The site on the epsilon subunit of the chloroplast ATP synthase (CF1) from Eustigmatophyceae poses a problem of mixed chemistry. It is built mostly of strands, where isoleucines, leucines and glycines lie among threonines and charged side chains. A binder has to cover the greasy parts without leaving the polar ones short of partners.

Target sequence: MLLKTKIIATNRTVEHKVQQAVLPTLSGEIGILPNHIPILTGLETGVVRLKIDGRWLPIIIVDGIAKVNNNELVLIVRILEEIQDLGEITLDQAKQALTEATEACTKATNPKDRLLATINFRRTLARYQALAFSANSSQI

The starting design, a 64-residue minibinder, meets the site with two helices: SEEEHLRRLAEYIKRQYDEYKEEYDERFGDGGSDDEEERRYFEEVLEALKEAYDEALRKLRRAQ

The predicted pose of the binder on its target:
Amino acid sequence: MLLKTKIIATNRTVEHKVQQAVLPTLSGEIGILPNHIPILTGLETGVVRLKIDGRWLPIIIVDGIAKVNNNELVLIVRILEEIQDLGEITLDQAKQALTEATEACTKATNPKDRLLATINFRRTLARYQALAFSANSSQI
Amino acid sequence: SEEEHLRRLAEYIKRQYDEYKEEYDERFGDGGSDDEEERRYFEEVLEALKEAYDEALRKLRRAQ
């Protein structure tokens, strides 16, 4: 049995039929299987994992909402990125970007700069996590 | 509590909607749409957030 999954973002909309989804909710990660009970919850910037044909597909999201009803998962997110959207960035380059984003957070001196640095850090962390996941998990 | 959780969720969804709406108005507000596909994606997100907000409010009212 498969879960119908739709991700609505400002840059694209994607649809998949998945065996399982793992969502980065504001309360922690949750797993969604087919016929899951109804939910409505917030998502944090992070990595959504979709199991498709026995393989996990990582999807980077920026802020959002998840709804489950009638065997349909709908994610409403600001931005959606997949690994191929990141270009030819290597895992080492993504790790360096994360180090730089961390330094920017510690160096920020006013509330606006700190907010922007935090947003960038969360997005950079999600990109690194998605790349690390793909590098370690070429299959199930 | 369920009421407090639902109140926080509704506030979160409202904040997301307001932020997206402000960005939408800035990008497309002067009638100068230079990317109809991007505009359509934005509008779909806004509609979906509004529906989610209304759902959260309905659940909150039932929990009160």

None of these binders has been made or assayed, so every structure and every effect on binding is a prediction. Substitutions always refer to the binder, and each mutant is built on and compared with the current lead, initially the starting design.

Which direction does the predicted affinity move with A48R/L49F?

Result: Downward, so the lead is unchanged. Both second-helix positions originally rest on target I76. F49 extends to target G64 and I65, and R48 reaches target I8, but it also brings a positive charge close to target K6. Binder E44 loses its salt bridge to that lysine and its hydrogen bond to target T13, while binder Y12 slips off target I65. Repulsion and crowding plausibly outweigh the added packing.

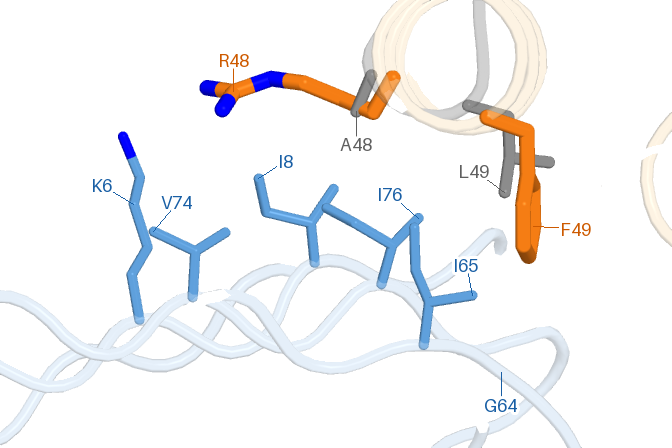
A48R/L49F beside target K6, I8, I65 and I76, with old side chains in gray, new ones in orange and target residues in blue. The close-ups each come from a single predicted structure, whose polar contacts are dashed; some don't hold up in repeat predictions, and the text doesn't count them.

Should Y20E/E37Q be considered a gain-of-binding variant?

Result: Yes, it is predicted to gain binding, and it becomes the current lead. In the first helix, Y20 lay against target T10 and R78 and hydrogen-bonded to the arginine's backbone. E20 keeps the packing on R78 and forms a salt bridge with it, while binder E23 loses its own. Position 37 has no steady contact either way, which makes Y20E the likelier contributor, although the pair is never separated.

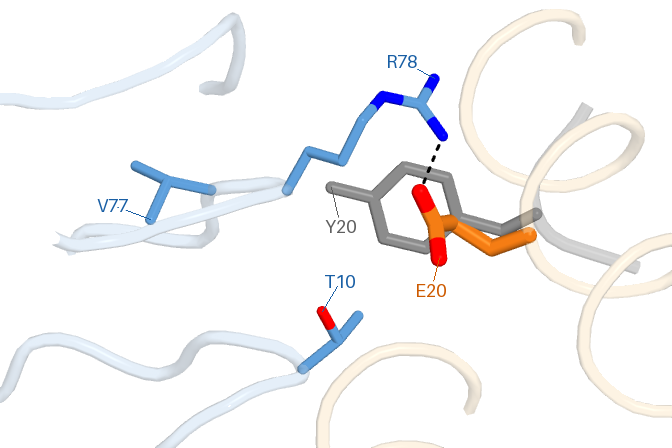
Y20E beside target T10, V77 and R78.

Is E19Y/A56M an upgrade?

Result: No, a severe predicted downgrade, and it is dropped. The mutant has no reliable bound position, so only the old contacts offer clues. E19 made a salt bridge with target R78, which tyrosine cannot replace, and A56 only grazed target L40, where methionine may need more room. Either change could be responsible.

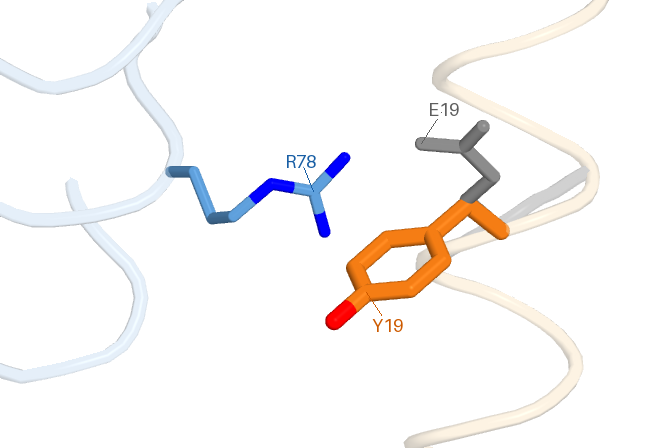
E19Y, laid onto the earlier design's pose, beside target R78.

Is F42Y/V45I expected to bind more tightly or more loosely than the current lead?

Result: Far more loosely in the prediction, and the lead stands. F42 sat against target T10, and V45 against target I8, A9 and T10. An added hydroxyl and an added carbon are small changes, yet no dependable binding arrangement emerges. One possible reading is that valine already fills the space over this stretch of the target.

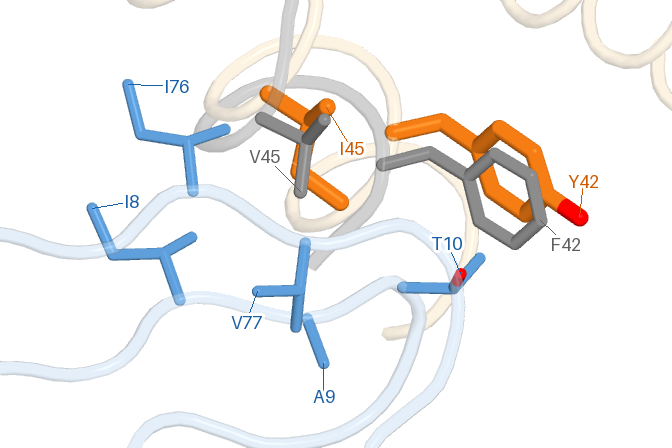
V45I and F42Y near target I8, A9, T10 and I76.

What is Q16M/E20V/Y41N/K59R likely to do to binding?

Result: Likely enhance it, and this mutant takes over as the current lead. Q16 offered a hydrogen bond to target R78, whereas M16 packs against target G64, V77 and R78. V20 stays against that arginine, and binder E23 recovers the salt bridge as position 20 gives it up. Nonpolar side chains flanking an arginine, with acids meeting its charge, make chemical sense.

On the second helix, N41 keeps only target T10 from the tyrosine's contacts with T10, N11 and R12. R59 brushes target P38, I39 and L40, where the lysine brushed only L40, and binder E55 loses a salt bridge to target K67. The credit belongs to the four substitutions together.

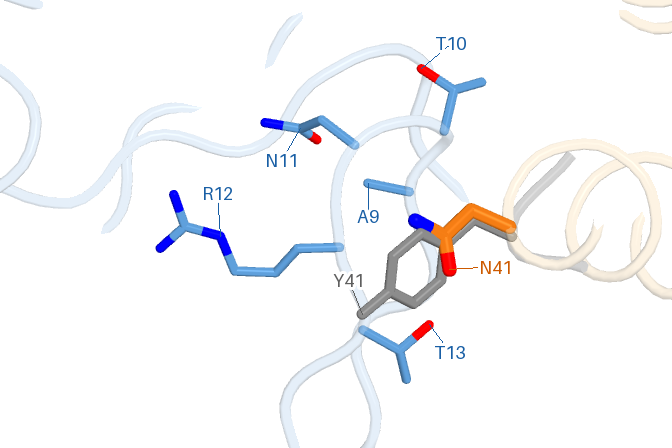
Y41N beside target T10, N11 and R12.

Which way does V20M/A56L move the computed affinity?

Result: Downward, and neither substitution is kept. M20 lies against target R78 just as valine did, finding no new partner. L56 makes fuller contact with target L40 than alanine did, but binder E55 loses its hold there. The larger side chain may simply displace a neighbor.

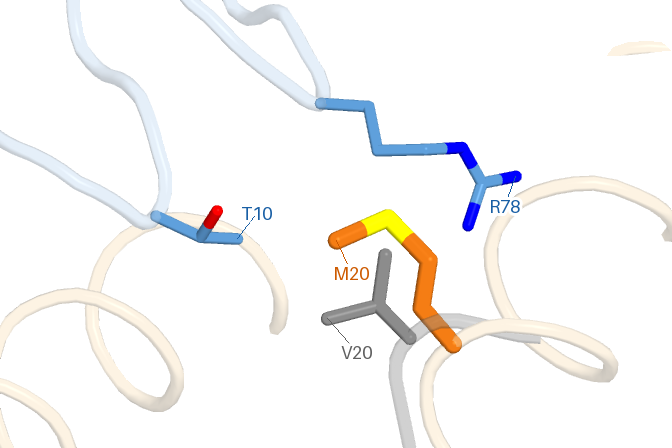
V20M beside target T10 and R78.

Does L9I/E38D/E55Q/R59H count as a gain-of-binding variant?

Result: No, predicted binding is about the same, so the lead stays. I9 covers target L40 and T41 as leucine did, and D38, like the glutamate, only skims target T10. Q55 leaves target L40 for a faint contact with K67, and H59 gives up the arginine's light contacts. These peripheral positions appear tolerant.

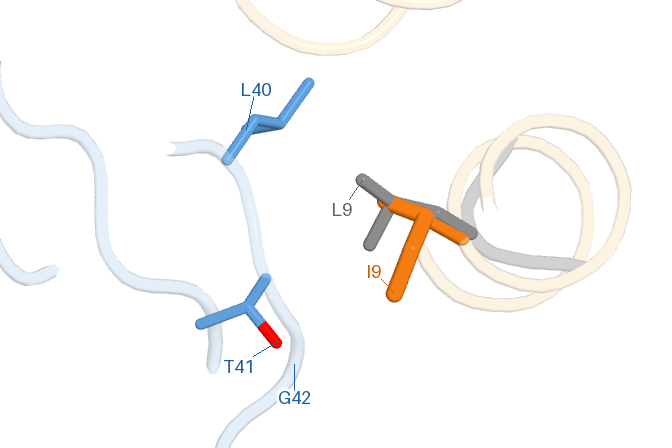
L9I beside target L40, T41 and G42.

Would L9A/F42R/E44D/A48L be an upgrade?

Result: No, a predicted downgrade, and it is set aside. A9 is too short to do more than graze target L40, and D44 loses all of the glutamate's contacts with target K6, I8 and T13. R42 stays on target T10, and L48 adds target I8 to I76. Binder H5 picks up target T41, and binder Y12 picks up target L26 and D63, but these additions apparently do not make up the difference.

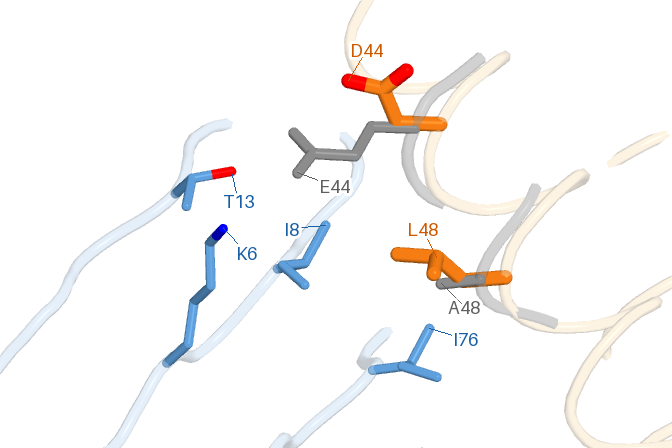
A48L and E44D near target K6, I8, T13 and I76.

Should Y12R/A48I bind more tightly or more loosely than the current lead?

Result: Much more loosely, as modelled, and the lead remains. Binder Y12 lay over target G42 and I65 and hydrogen-bonded to the backbone of target L43 and G64. The arginine keeps the L43 bond, touches target L26 and pairs with target D63, but abandons the rest. Glycine leaves backbone exposed, which probably suits a flat ring better than a flexible charged chain.

I48 still meets target I76, yet binder E44 and V45 come off target I8, and V45 off target A9. The branched side chain may be propping the helix away.

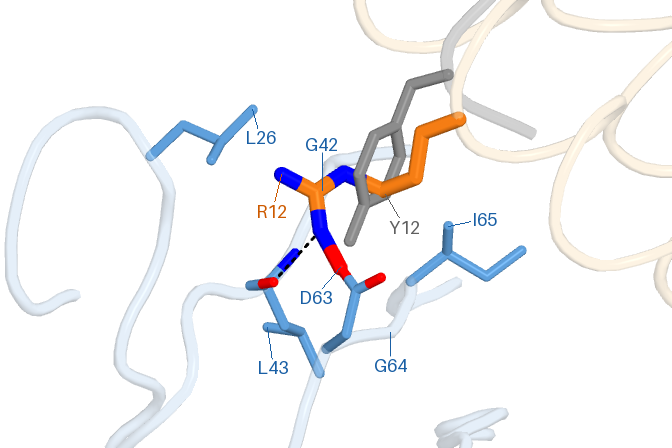
Y12R among target L26, G42, L43, D63, G64 and I65.

What is the likely effect of V20A/E55H on binding?

Result: Likely a weakening, so it is not carried forward. H55 rests on target L40 as the glutamate did, but A20 no longer reaches target R78, and binder M16 loses both target V77 and R78. This suggests that valine helps hold a small nonpolar cluster together around the arginine.

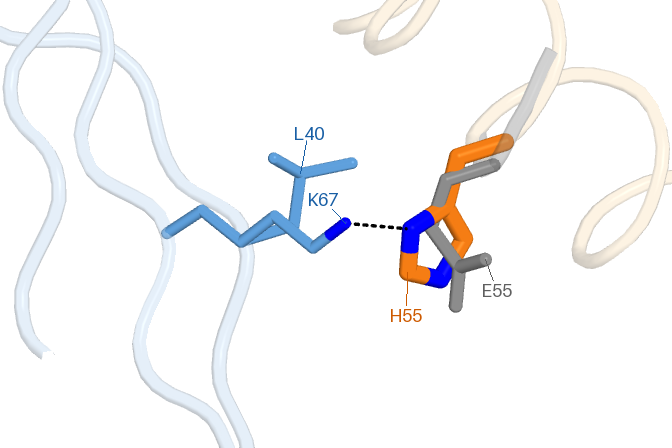
E55H beside target L40 and K67.

In which direction does Y12D/M16I/E44N/E55N shift the predicted affinity?

Result: Steeply downward, leaving the lead in place. No convincing complex is found. The substitutions remove the ring over target G42 and I65, the methionine against target V77 and R78, the charge paired with target K6, and the glutamate on target L40. Aspartate is a poor chemical substitute for tyrosine, especially near target D63, but the blame cannot be divided.

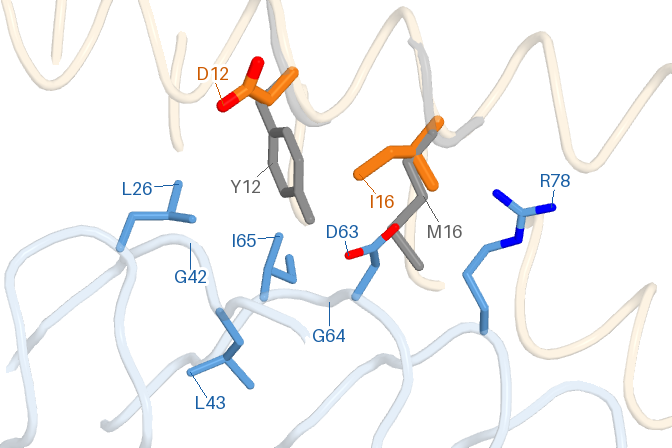
M16I and Y12D, laid onto the earlier design's pose, near target G42, D63, G64, I65 and R78.

Is M16N/N41F a gain-of-binding variant?

Result: No, it is computed to be neutral, and the lead holds. N16 trades the methionine's packing for glancing contacts with target D63 and G64, while binder Y12 loses its bond to target G64 and gains contact with target L26. F41 spreads from target T10 onto N11 and R12. A loss and a gain may cancel, or both may be small.

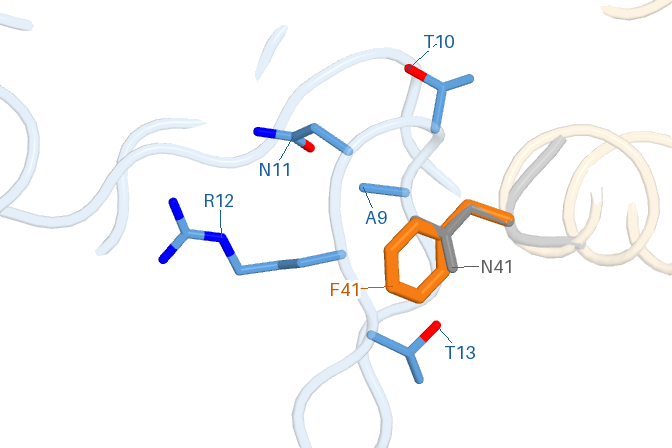
N41F beside target T10, N11 and R12.

Does E38T/N41L amount to an upgrade?

Result: No, more of a predicted sidegrade, and it is not adopted. T38 skims target T10 as the glutamate did. L41 extends from target T10 to N11 and R12, this time with M16 intact, and still brings no benefit. Covering this polar turn with a greasy side chain seems to be worth little.

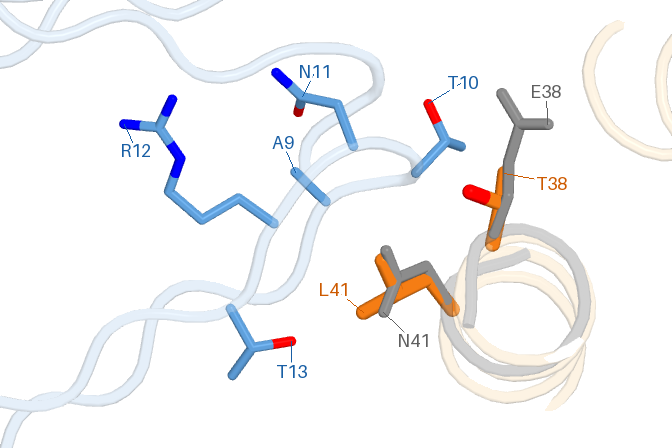
N41L and E38T near target T10, N11 and R12.

Is F42Y/E44D/R59Y/R62A predicted to bind more tightly or more loosely than the current lead?

Result: Neither; it is expected to bind about as well, and the lead is retained. Y42 keeps the contact with target T10, and position 62 stays clear of the target. D44 loses target K6 and T13 and only grazes I8. Perhaps in compensation, Y59 settles onto target L40 and binder E55 regains its salt bridge with target K67.

The E44 salt bridge is therefore dispensable in this setting. The tolerance of F42Y also casts suspicion on V45I in the earlier F42Y/V45I mutant, although the background differs.

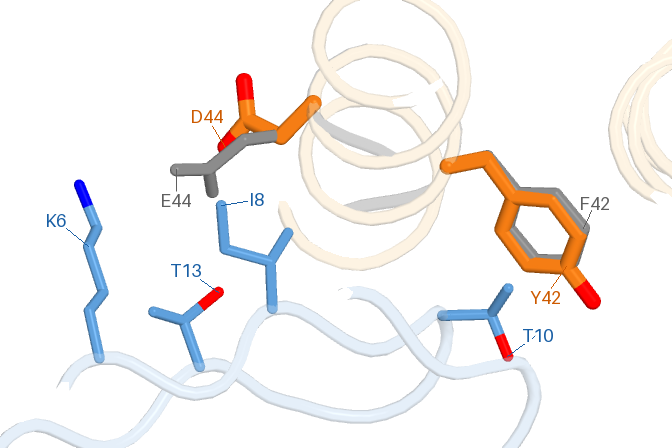
E44D and F42Y near target K6, I8, T10 and T13.

What would L9W/A52L/E55R/R59F probably do to binding?

Result: Probably diminish it greatly, and it is discarded. W9 adds target G42 and I65 to the leucine's contacts. L52 presses on target L40 and I65, which alanine only brushed, while binder I13 loses I65. R55 leaves target L40 and sits near the like charge of target K67, binder E19 ends up near the like charge of target D63, and F59 finds no steady partner. Overfilling and repulsion are both plausible causes.

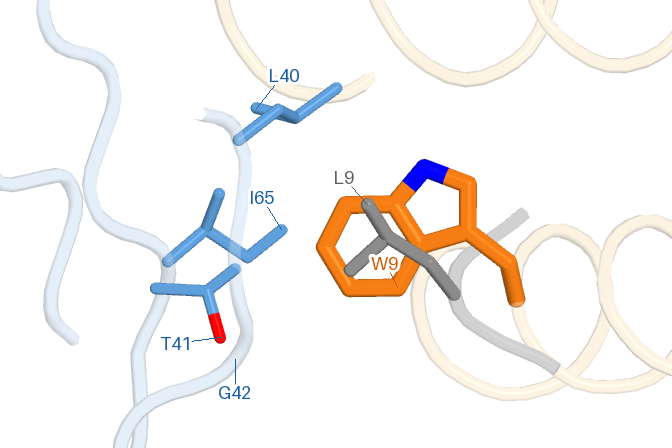
L9W beside target L40, T41, G42 and I65.

Where does the computed affinity go with Y12F/N41D/L49F/E55Q?

Result: Downward, and the lead is unchanged. F12 covers target G42 and I65 and also touches L26, but without a hydroxyl it loses both backbone hydrogen bonds. D41 stays on target T10 and Q55 on target L40. F49 adds target I65 to I76, while binder M16 loses target V77 and R78. The missing hydroxyl is a reasonable suspect, as is L49F, which has now appeared in two weaker mutants.

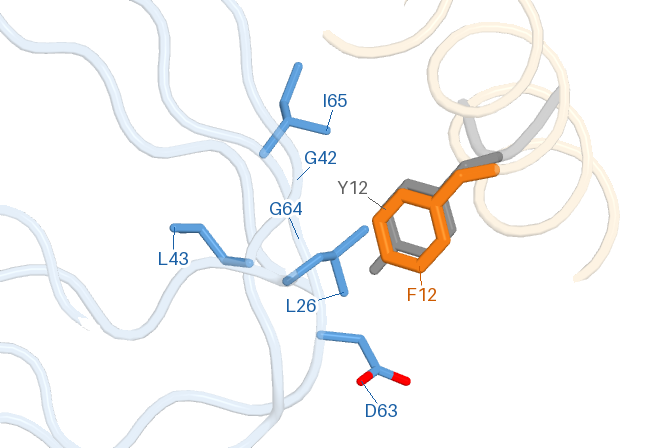
Y12F among target G42, L43, G64 and I65.

The best design overall carries Q16M/Y20V/E37Q/Y41N/K59R relative to the start. It is predicted to bind far better than the starting design, with a confidently modelled interface.

Final sequence: SEEEHLRRLAEYIKRMYDEVKEEYDERFGDGGSDDEQERRNFEEVLEALKEAYDEALRRLRRAQ

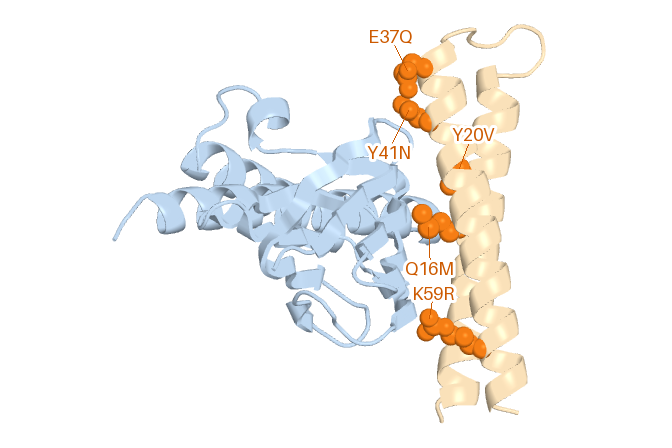
The final complex, with the target in pale blue, the binder in pale orange and side chains that differ from the start as orange spheres.

For this target, the predictions favor a tyrosine at binder position 12, its ring over target G42 and I65 and its hydroxyl toward the backbone of L43 and G64. Every mutant replacing it fares worse, though always alongside other substitutions. Nearby, they favor leucine or isoleucine at 9 for target L40 and T41, with binder I13 on target I65. Around target R78, the preferred combination is methionine at 16, valine at 20, and glutamates at 19 and 23.

On the second helix, the predictions favor keeping V45, A48 and L49 against target I8 through T10 and I76. Glutamate at 44 pairs with target K6, though its loss can be absorbed, and positions 38, 41 and 59 allow variety. The changes to avoid are extra bulk at 45, 48, 49, 52 and 56, and positive charges beside target K6 or K67.